Shaping a minibinder against a YvbJ-like NTF2-like domain

The target is a YvbJ-like NTF2-like domain-containing protein from Sporolactobacillus, and the sequence here may be just one domain of it. The binding site lies mostly on its beta strands, where aliphatic and aromatic side chains mix with a few charged ones. A 66-residue minibinder lays two helices against this surface.

Target sequence: MQFAKLKTKIDEIQSAYRGMIVDPESLTLTHFGDHWNVSVDTVVSYTYVYTLKSDKQMRDASYQRGITFRLIYDSEQKRWLVSGISDNFINEQTASGWEHKKEVTIPDPIKHVWPNL

Starting binder sequence: MDEKPLILEALPVLADFYLQAREVELEALENGLSDEEVEERKDRIFQEASDAFDEALAEKERRERS

The two are predicted to dock like this:
Amino acid sequence: MQFAKLKTKIDEIQSAYRGMIVDPESLTLTHFGDHWNVSVDTVVSYTYVYTLKSDKQMRDASYQRGITFRLIYDSEQKRWLVSGISDNFINEQTASGWEHKKEVTIPDPIKHVWPNL
Amino acid sequence: MDEKPLILEALPVLADFYLQAREVELEALENGLSDEEVEERKDRIFQEASDAFDEALAEKERRERS
Repeated sequence: MQFAKLKTKIDEIQSAYRGMIVDPESLTLTHFGDHWNVSVDTVVSYTYVYTLKSDKQMRDASYQRGITFRLIYDSEQKRWLVSGISDNFINEQTASGWEHKKEVTIPDPIKHVWPNL
Repeated sequence: MDEKPLILEALPVLADFYLQAREVELEALENGLSDEEVEERKDRIFQEASDAFDEALAEKERRERS
């Protein structure tokens, strides 16, 4: 709710990608419904840079999100397609450090699989 | 050569597209976009992400064969 209130009072917002950490032990490769499916857990770091309409001062907010990317392999076209993106958790940077948001919990690690792609 | 999956090495190109999809969701909350408009924009972003991922994966394959 508070994030949505800020968005209604913002002149301009830009996002800046900071980095992605890929968890190779989370990789799953399954054959389901005539397709190979991949799921990989990551942590994506980014910063929103924005200006409030009320005071015209530039501010930022930094986040880390646990993100699961899902891909499906189309064997006829021989290409991977992005089939889904799921949020697992979110941390917000504060003056005292990173603060967890109670939006989601981190799932247990999936057993590591070594796919031959 | 490396035994690491190439799919993991190509994955970072998806971060920008994730942020784009996130921005569509935020715009929908602020401006009241219909569910159809949100899905259409997300579908286009997913198509672009798939193209970028496929290109990144092909590039990694070429480097491993050199």

All structures and binding effects described here are computed, not measured. Every mutation is in the binder, and each variant is built on and compared with the current lead, the best design so far. Mutations carry forward only when a variant replaces that lead.

The first variant combines P12L in helix 1 with A49R in helix 2. Pro12 rests against target Met20, and Ala49 against target Val82. Carrying both mutations, the binder is predicted to bind far worse than the starting design. No reliable bound arrangement emerges, so there are no new contacts to read. A long, charged arginine may fit poorly against valine, but either mutation could be responsible.

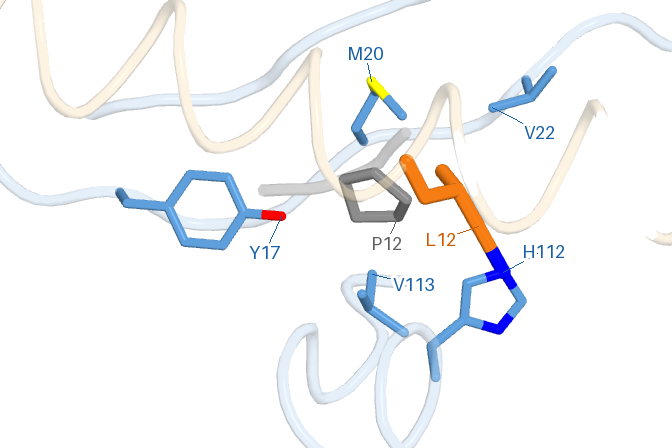
P12L is shown with the old side chain in gray, the new one in orange, and target residues including Tyr17, Met20 and Val22 in blue. Each close-up shows one of several predicted models, with close polar atoms joined by dashes; the text follows the consensus of the predictions, so the two can differ.

L8A and F53A shorten a side chain on each helix. Leu8 touches target Pro24, Leu27 and Val40, while Phe53 lies against target Leu71 and Trp80. With these mutations, the modelled complex appears far less stable than that of the current lead, and the binder cannot be placed with confidence. Lost hydrophobic packing is the likely cause, though the two positions need not matter equally.

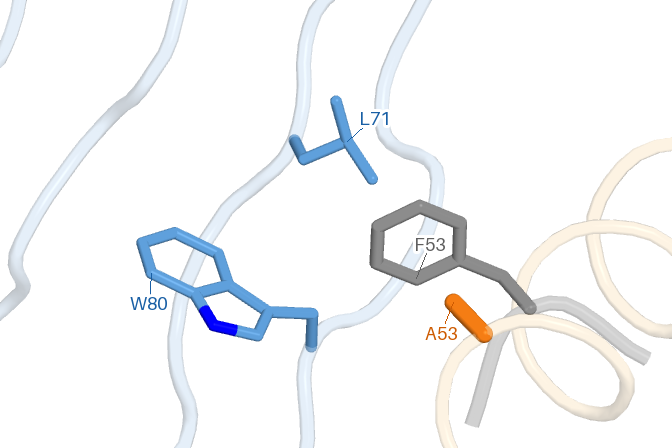
F53A is shown beside target Leu71 and Trp80, with the variant laid onto the earlier design's pose.

L57M changes a helix 2 leucine that only grazes target Trp80. The mutation is predicted to improve binding to the target, and the variant becomes the current lead. Met57 packs against Trp80 and the binder shifts: its Ile7 reaches target Leu27, its Tyr18 meets target Val44, and its Asp54 hydrogen bonds to the target's Trp80 backbone. Flexible, unbranched methionine probably settles against the indole ring more easily than leucine does.

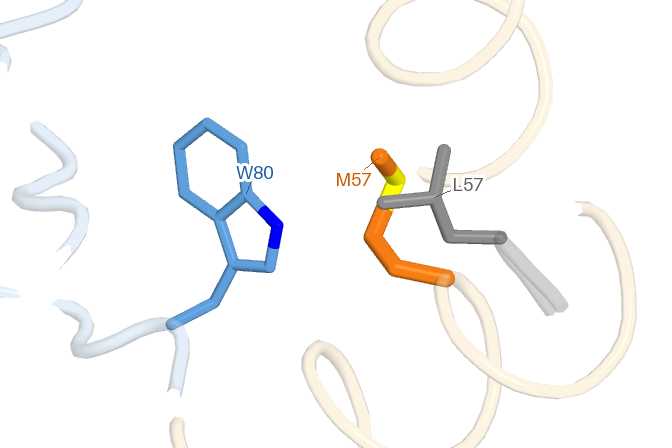
L57M is shown beside target Trp80.

P12A replaces the helix 1 proline, which now has only light contact with target Met20. By prediction, it probably impairs binding. Ala12 touches Met20 just as lightly, while binder Tyr18 loses a hydrogen bond to target Arg65. Alanine usually suits a helix better, but proline may shape this one in a way that positions residues farther along.

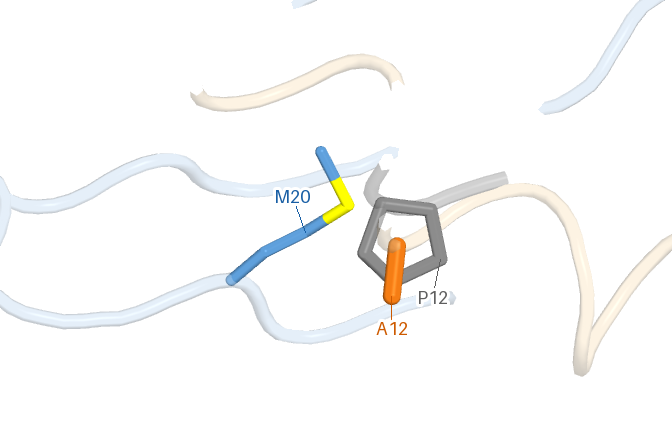
P12A is shown beside target Met20.

A21L and E30R alter two helix 1 residues that have no lasting target contact in the current lead. Carrying the pair, the binder is predicted to bind better, and both mutations are kept. Leu21 reaches target Ile85, and Arg30 brushes target Asp11 and Ile13. The larger hydrophobic side chain plausibly buries more surface, and a positive charge may suit the nearby aspartate, but their contributions cannot be separated.

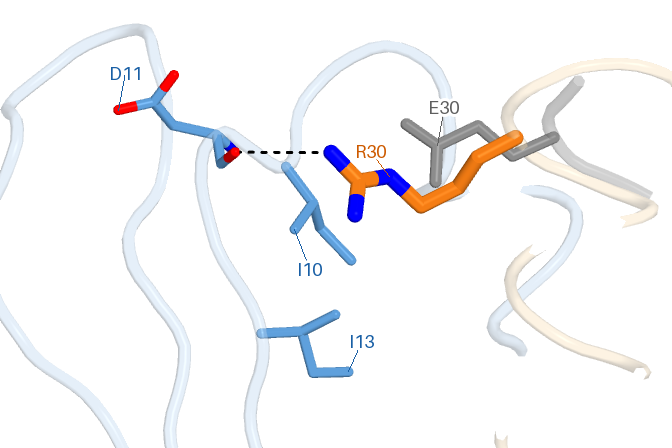
E30R is shown near target Ile10, Asp11 and Ile13, with the old binder laid onto the new pose.

K4R and L29I lie at opposite ends of helix 1. Lys4 contacts target Leu27 and Leu29, while the binder's own Leu29 skims target Lys7. With both mutations, the modelled complex appears about as stable as that of the current lead, which stays in place. Arg4 retains only the contact with target Leu27, and Ile29 meets target Phe3. These look like minor exchanges at the rim of the site.

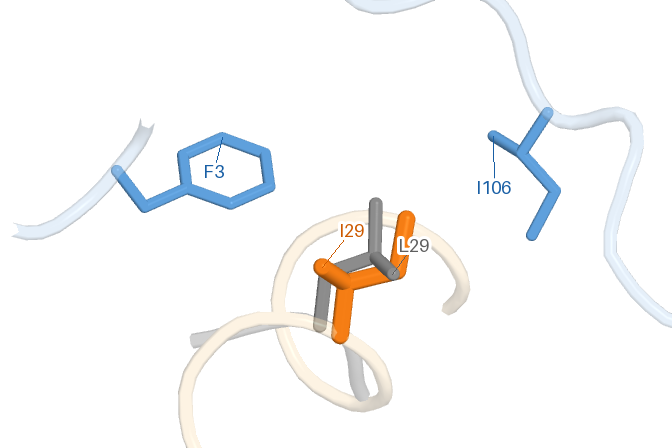
L29I is shown near target Phe3 and Ile106, with the old binder laid onto the new pose.

L19R and L21Q put polar side chains in the middle of helix 1, where Leu19 sits against target Tyr17 and Tyr46, and Leu21 against target Ile85. In the model, the pair appears to impair binding. Arg19 keeps only the Tyr17 contact, and Gln21 makes no consistent one. Some contacts form elsewhere, including binder Phe17 with target Ile85, but binder Leu11 and Ala49 lose target Phe69 and Val82, respectively. Leucines probably cover these aromatic and aliphatic surfaces better than groups that prefer water.

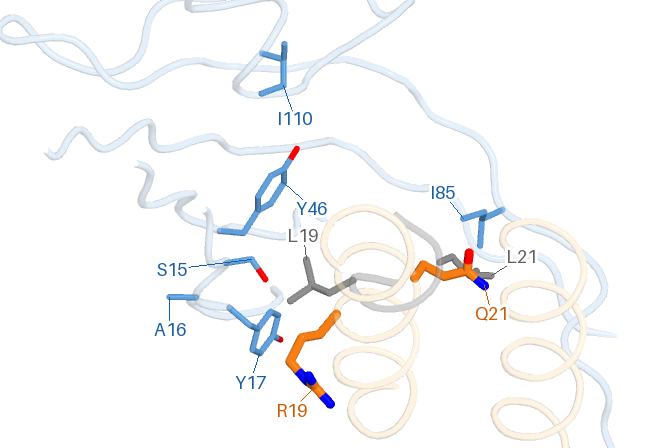
L19R and L21Q are shown with target residues including Tyr17, Tyr46 and Ile85.

The next variant combines L8I, A15G and Q47E. Leu8 touches target Pro24 and Leu27, Ala15 rests on target Tyr17, and Gln47 in helix 2 just reaches target Arg79. The computed result is that the combination probably improves binding, and it becomes the current lead. Ile8 adds target Val22, Gly15 lightly touches target Tyr17 and Met20, and Glu47 forms a salt bridge with Arg79. Binder Leu11 also gains target Met20, and the binder's Pro12 backbone hydrogen bonds to target Tyr17. Removing the methyl group at position 15 may let the helix sit closer, though no single mutation can be credited.

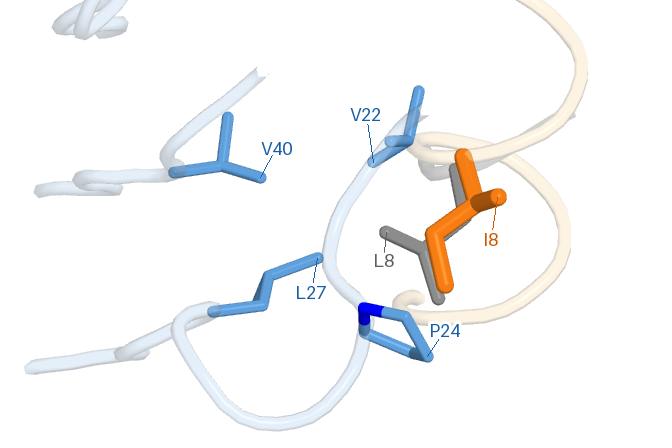
L8I is shown with target Val22, Pro24, Leu27 and Val40.

L29G and F46Y change one residue in each helix. Binder Leu29 grazes target Lys7, while Phe46 covers target Val82, Gly84 and Ile85. Carrying both, the binder is expected to bind much like the current lead. Gly29 has no regular partner, Tyr46 preserves the ring's packing and adds a hydrogen bond to the Ile85 backbone, and binder Arg22 meets target Ile110. The new bond may only repay the cost of taking a hydroxyl out of water.

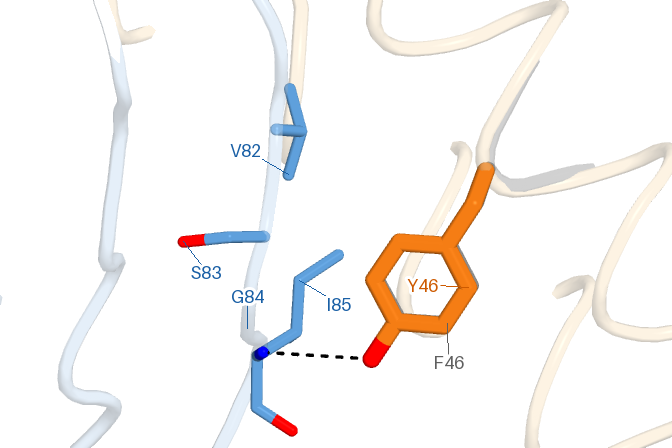
F46Y is shown with target Val82, Ser83, Gly84 and Ile85.

A49L and F53W enlarge two helix 2 residues, with Ala49 facing target Val82 and Phe53 facing target Leu71 and Trp80. With these mutations, the modelled complex appears far less stable than that of the current lead. Both new side chains keep the same partners, but the binder shifts. Despite new contacts for its Tyr18 and Leu26, its Ile7, Ile8 and Leu11 lose target Trp80, Val22 and Met20, respectively. Extra bulk at one or both positions probably pushes the start of helix 1 out of place.

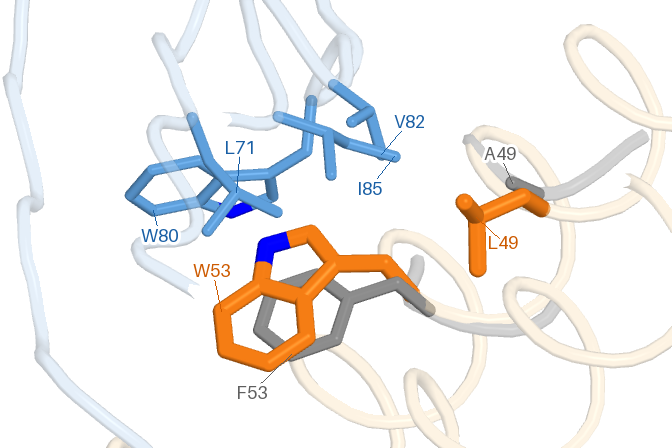
F53W and A49L are shown with target Leu71, Trp80, Val82 and Ile85.

E3L and K4R, early in helix 1, come with E55R in helix 2. Of the old residues only Lys4 has a regular partner, target Leu27. The mutations appear to have essentially no effect on predicted binding. Leu3 skims target Leu29 and Trp80, Arg4 stays on Leu27, and Arg55 remains unengaged, while binder Tyr18 loses target Tyr46. The mutated positions seem too peripheral to add much.

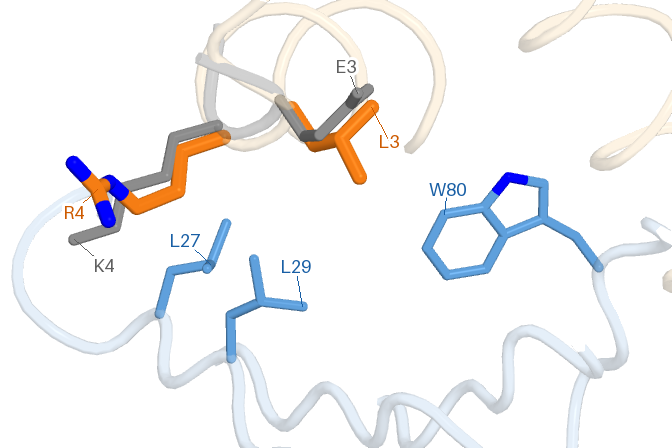
K4R and E3L are shown with target Leu27, Leu29 and Trp80.

E25D shortens a helix 1 glutamate that has no persistent target contact. According to the prediction, it probably makes no difference to binding. Asp25 is equally unengaged, although binder Asp16 now touches target Tyr17. Keeping the same charge at an uninvolved position presumably changes little.

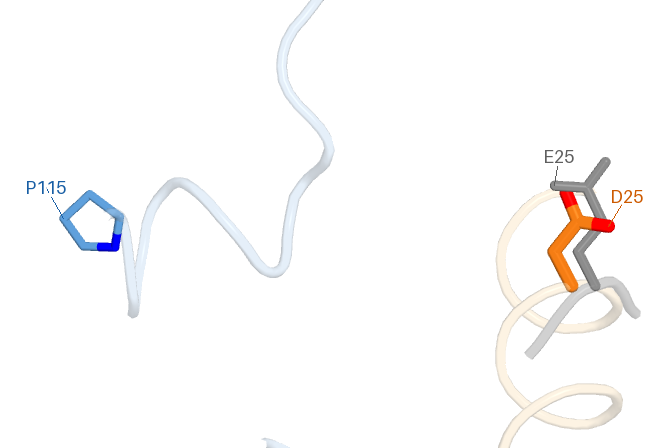
E25D is shown with target Pro115.

E47P and D54N remove two negative charges from helix 2. Glu47 forms the salt bridge with target Arg79, while Asp54 lies against target Arg79 and Trp80 and hydrogen bonds to the latter's backbone. Carrying these mutations, the binder is predicted to bind like the current lead. Pro47 trades the salt bridge for contact with target Trp114, and Asn54 keeps the aspartate's interactions. The bridge thus seems dispensable, and a neutral amide can apparently serve at position 54.

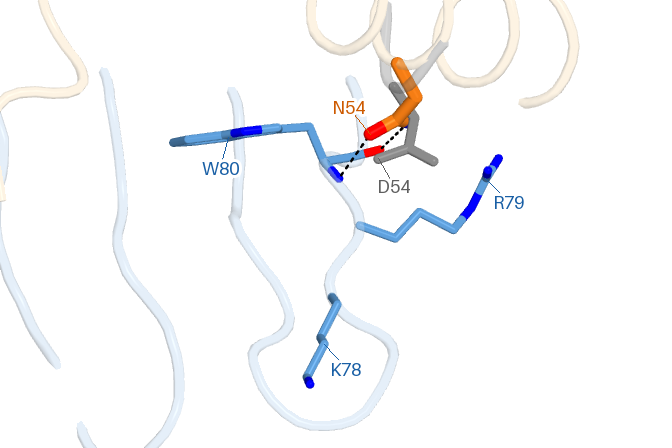
D54N is shown with target Lys78, Arg79 and Trp80.

Another variant pairs D54N with I8A. Ile8 contacts target Val22, Pro24 and Leu27, and Asp54 engages target Arg79 and Trp80 as before. With this pair, the modelled complex appears about as stable as that of the current lead. Ala8 only brushes Val22 and Leu27, and Asn54 again keeps the backbone hydrogen bond. Tolerance of alanine here suggests that F53A drove the earlier loss with L8A, although that variant had a different background.

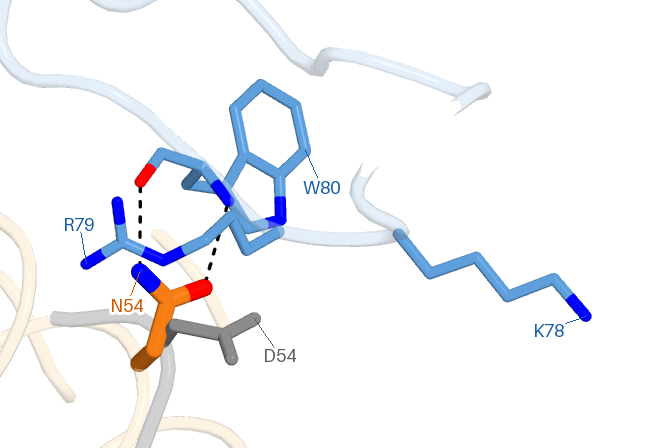
D54N is shown beside target Lys78, Arg79 and Trp80.

L29I now comes alone, replacing the binder leucine that lightly touches target Lys7. It appears to leave predicted binding about the same. Ile29 again meets target Phe3, while binder Tyr18 loses target Tyr46. Since variants with glycine and isoleucine both fare like the lead, this position probably contributes little.

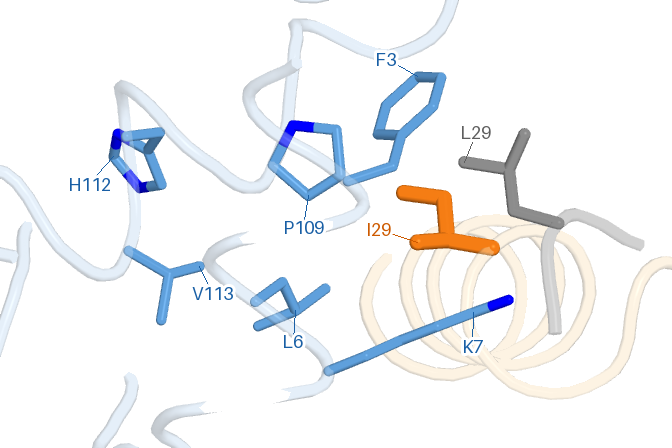
L29I is shown with target residues including Phe3, Leu6 and Lys7.

R22S, E25R and E47D rearrange charges across both helices. Arg22 leans on target Trp114, Glu25 has no regular partner, and Glu47 pairs with target Arg79. In the model, the set probably makes no real difference to binding. None of the new residues holds a target contact, but binder Asp54 forms a salt bridge with Arg79, which may offset the one lost.

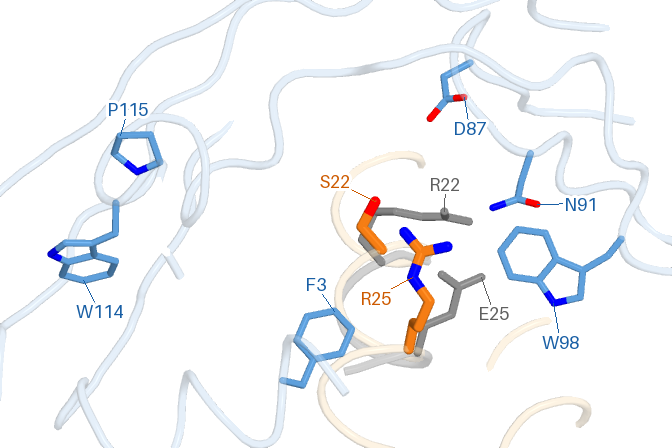
R22S and E25R are shown with target residues including Phe3, Asp87, Trp114 and Pro115.

L26Y and S50F add an aromatic ring to each helix. Leu26 touches target Ile110 and Trp114, while Ser50 rests on target Leu81 and hydrogen bonds to the backbone of target Val82. Carrying both, the binder is predicted to bind far worse than the current lead. Tyr26 moves to target Ile13 and Tyr48, hydrogen bonding to the latter. Phe50 contacts target Leu81, Val82 and Ala95 but lacks serine's hydrogen bond, and binder Ala49 and Asp54 lose their packing against target Val82 and Trp80, respectively. The ring at position 50 may lift helix 2 from the strand, though L26Y could share the blame.

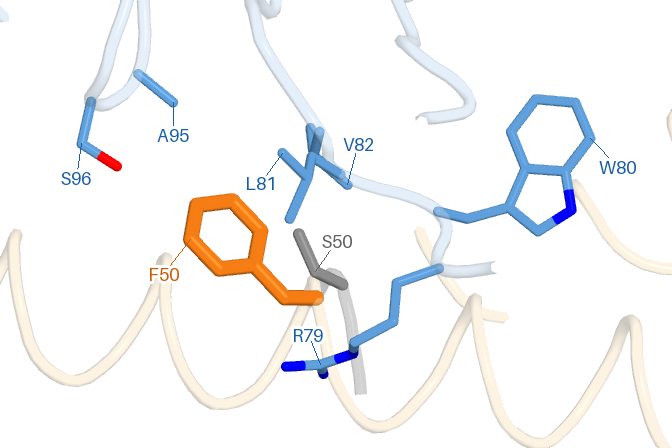
S50F is shown with target residues including Trp80, Leu81, Val82 and Ala95.

The best design overall carries L8I, A15G, A21L, E30R, Q47E and L57M. It is predicted to bind far better than the starting design, and its interface is modelled with confidence.

Final binder sequence: MDEKPLIIEALPVLGDFYLQLREVELEALRNGLSDEEVEERKDRIFEEASDAFDEAMAEKERRERS

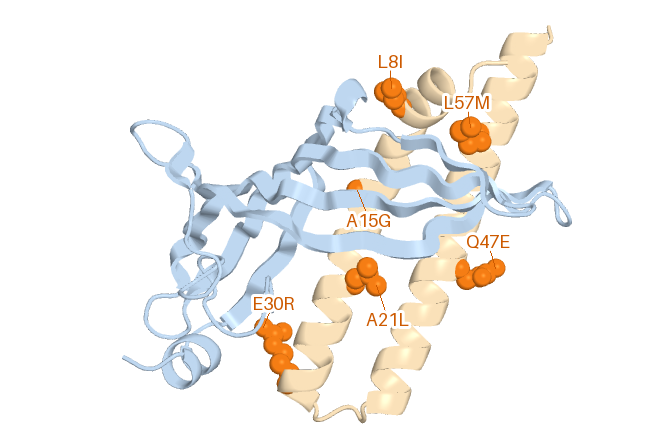
The whole final complex is shown with the target in pale blue, the binder in pale orange, and side chains that differ from the start as orange spheres.

The predictions favor a broad hydrophobic face on helix 1. Binder Ile7, Leu11 and Leu14 cover the target's patch around Val38, Val40 and Phe69, and binder Tyr18 combines packing with hydrogen bonds to target Arg65 and Asp87, although none of these positions is tested by mutation. The preferred designs have leucines at 19 and 21 against target Tyr17, Tyr46 and Ile85, with proline at 12 and a very small residue at 15.

On helix 2, the predictions favor side chains sized to fit the target strand from Arg79 to Ile85: an aromatic ring at binder position 46, alanine at 49, a hydrogen-bonding serine at 50, phenylalanine at 53, aspartate or asparagine at 54, and methionine at 57 against target Trp80. Binder positions 3, 4, 8, 22, 25, 29, 47 and 55 allow some variation. The changes to avoid, mostly judged from paired mutations, are replacing Pro12, making 19 and 21 polar, adding bulk at 49 or 50 and possibly 26, and shrinking or enlarging Phe53.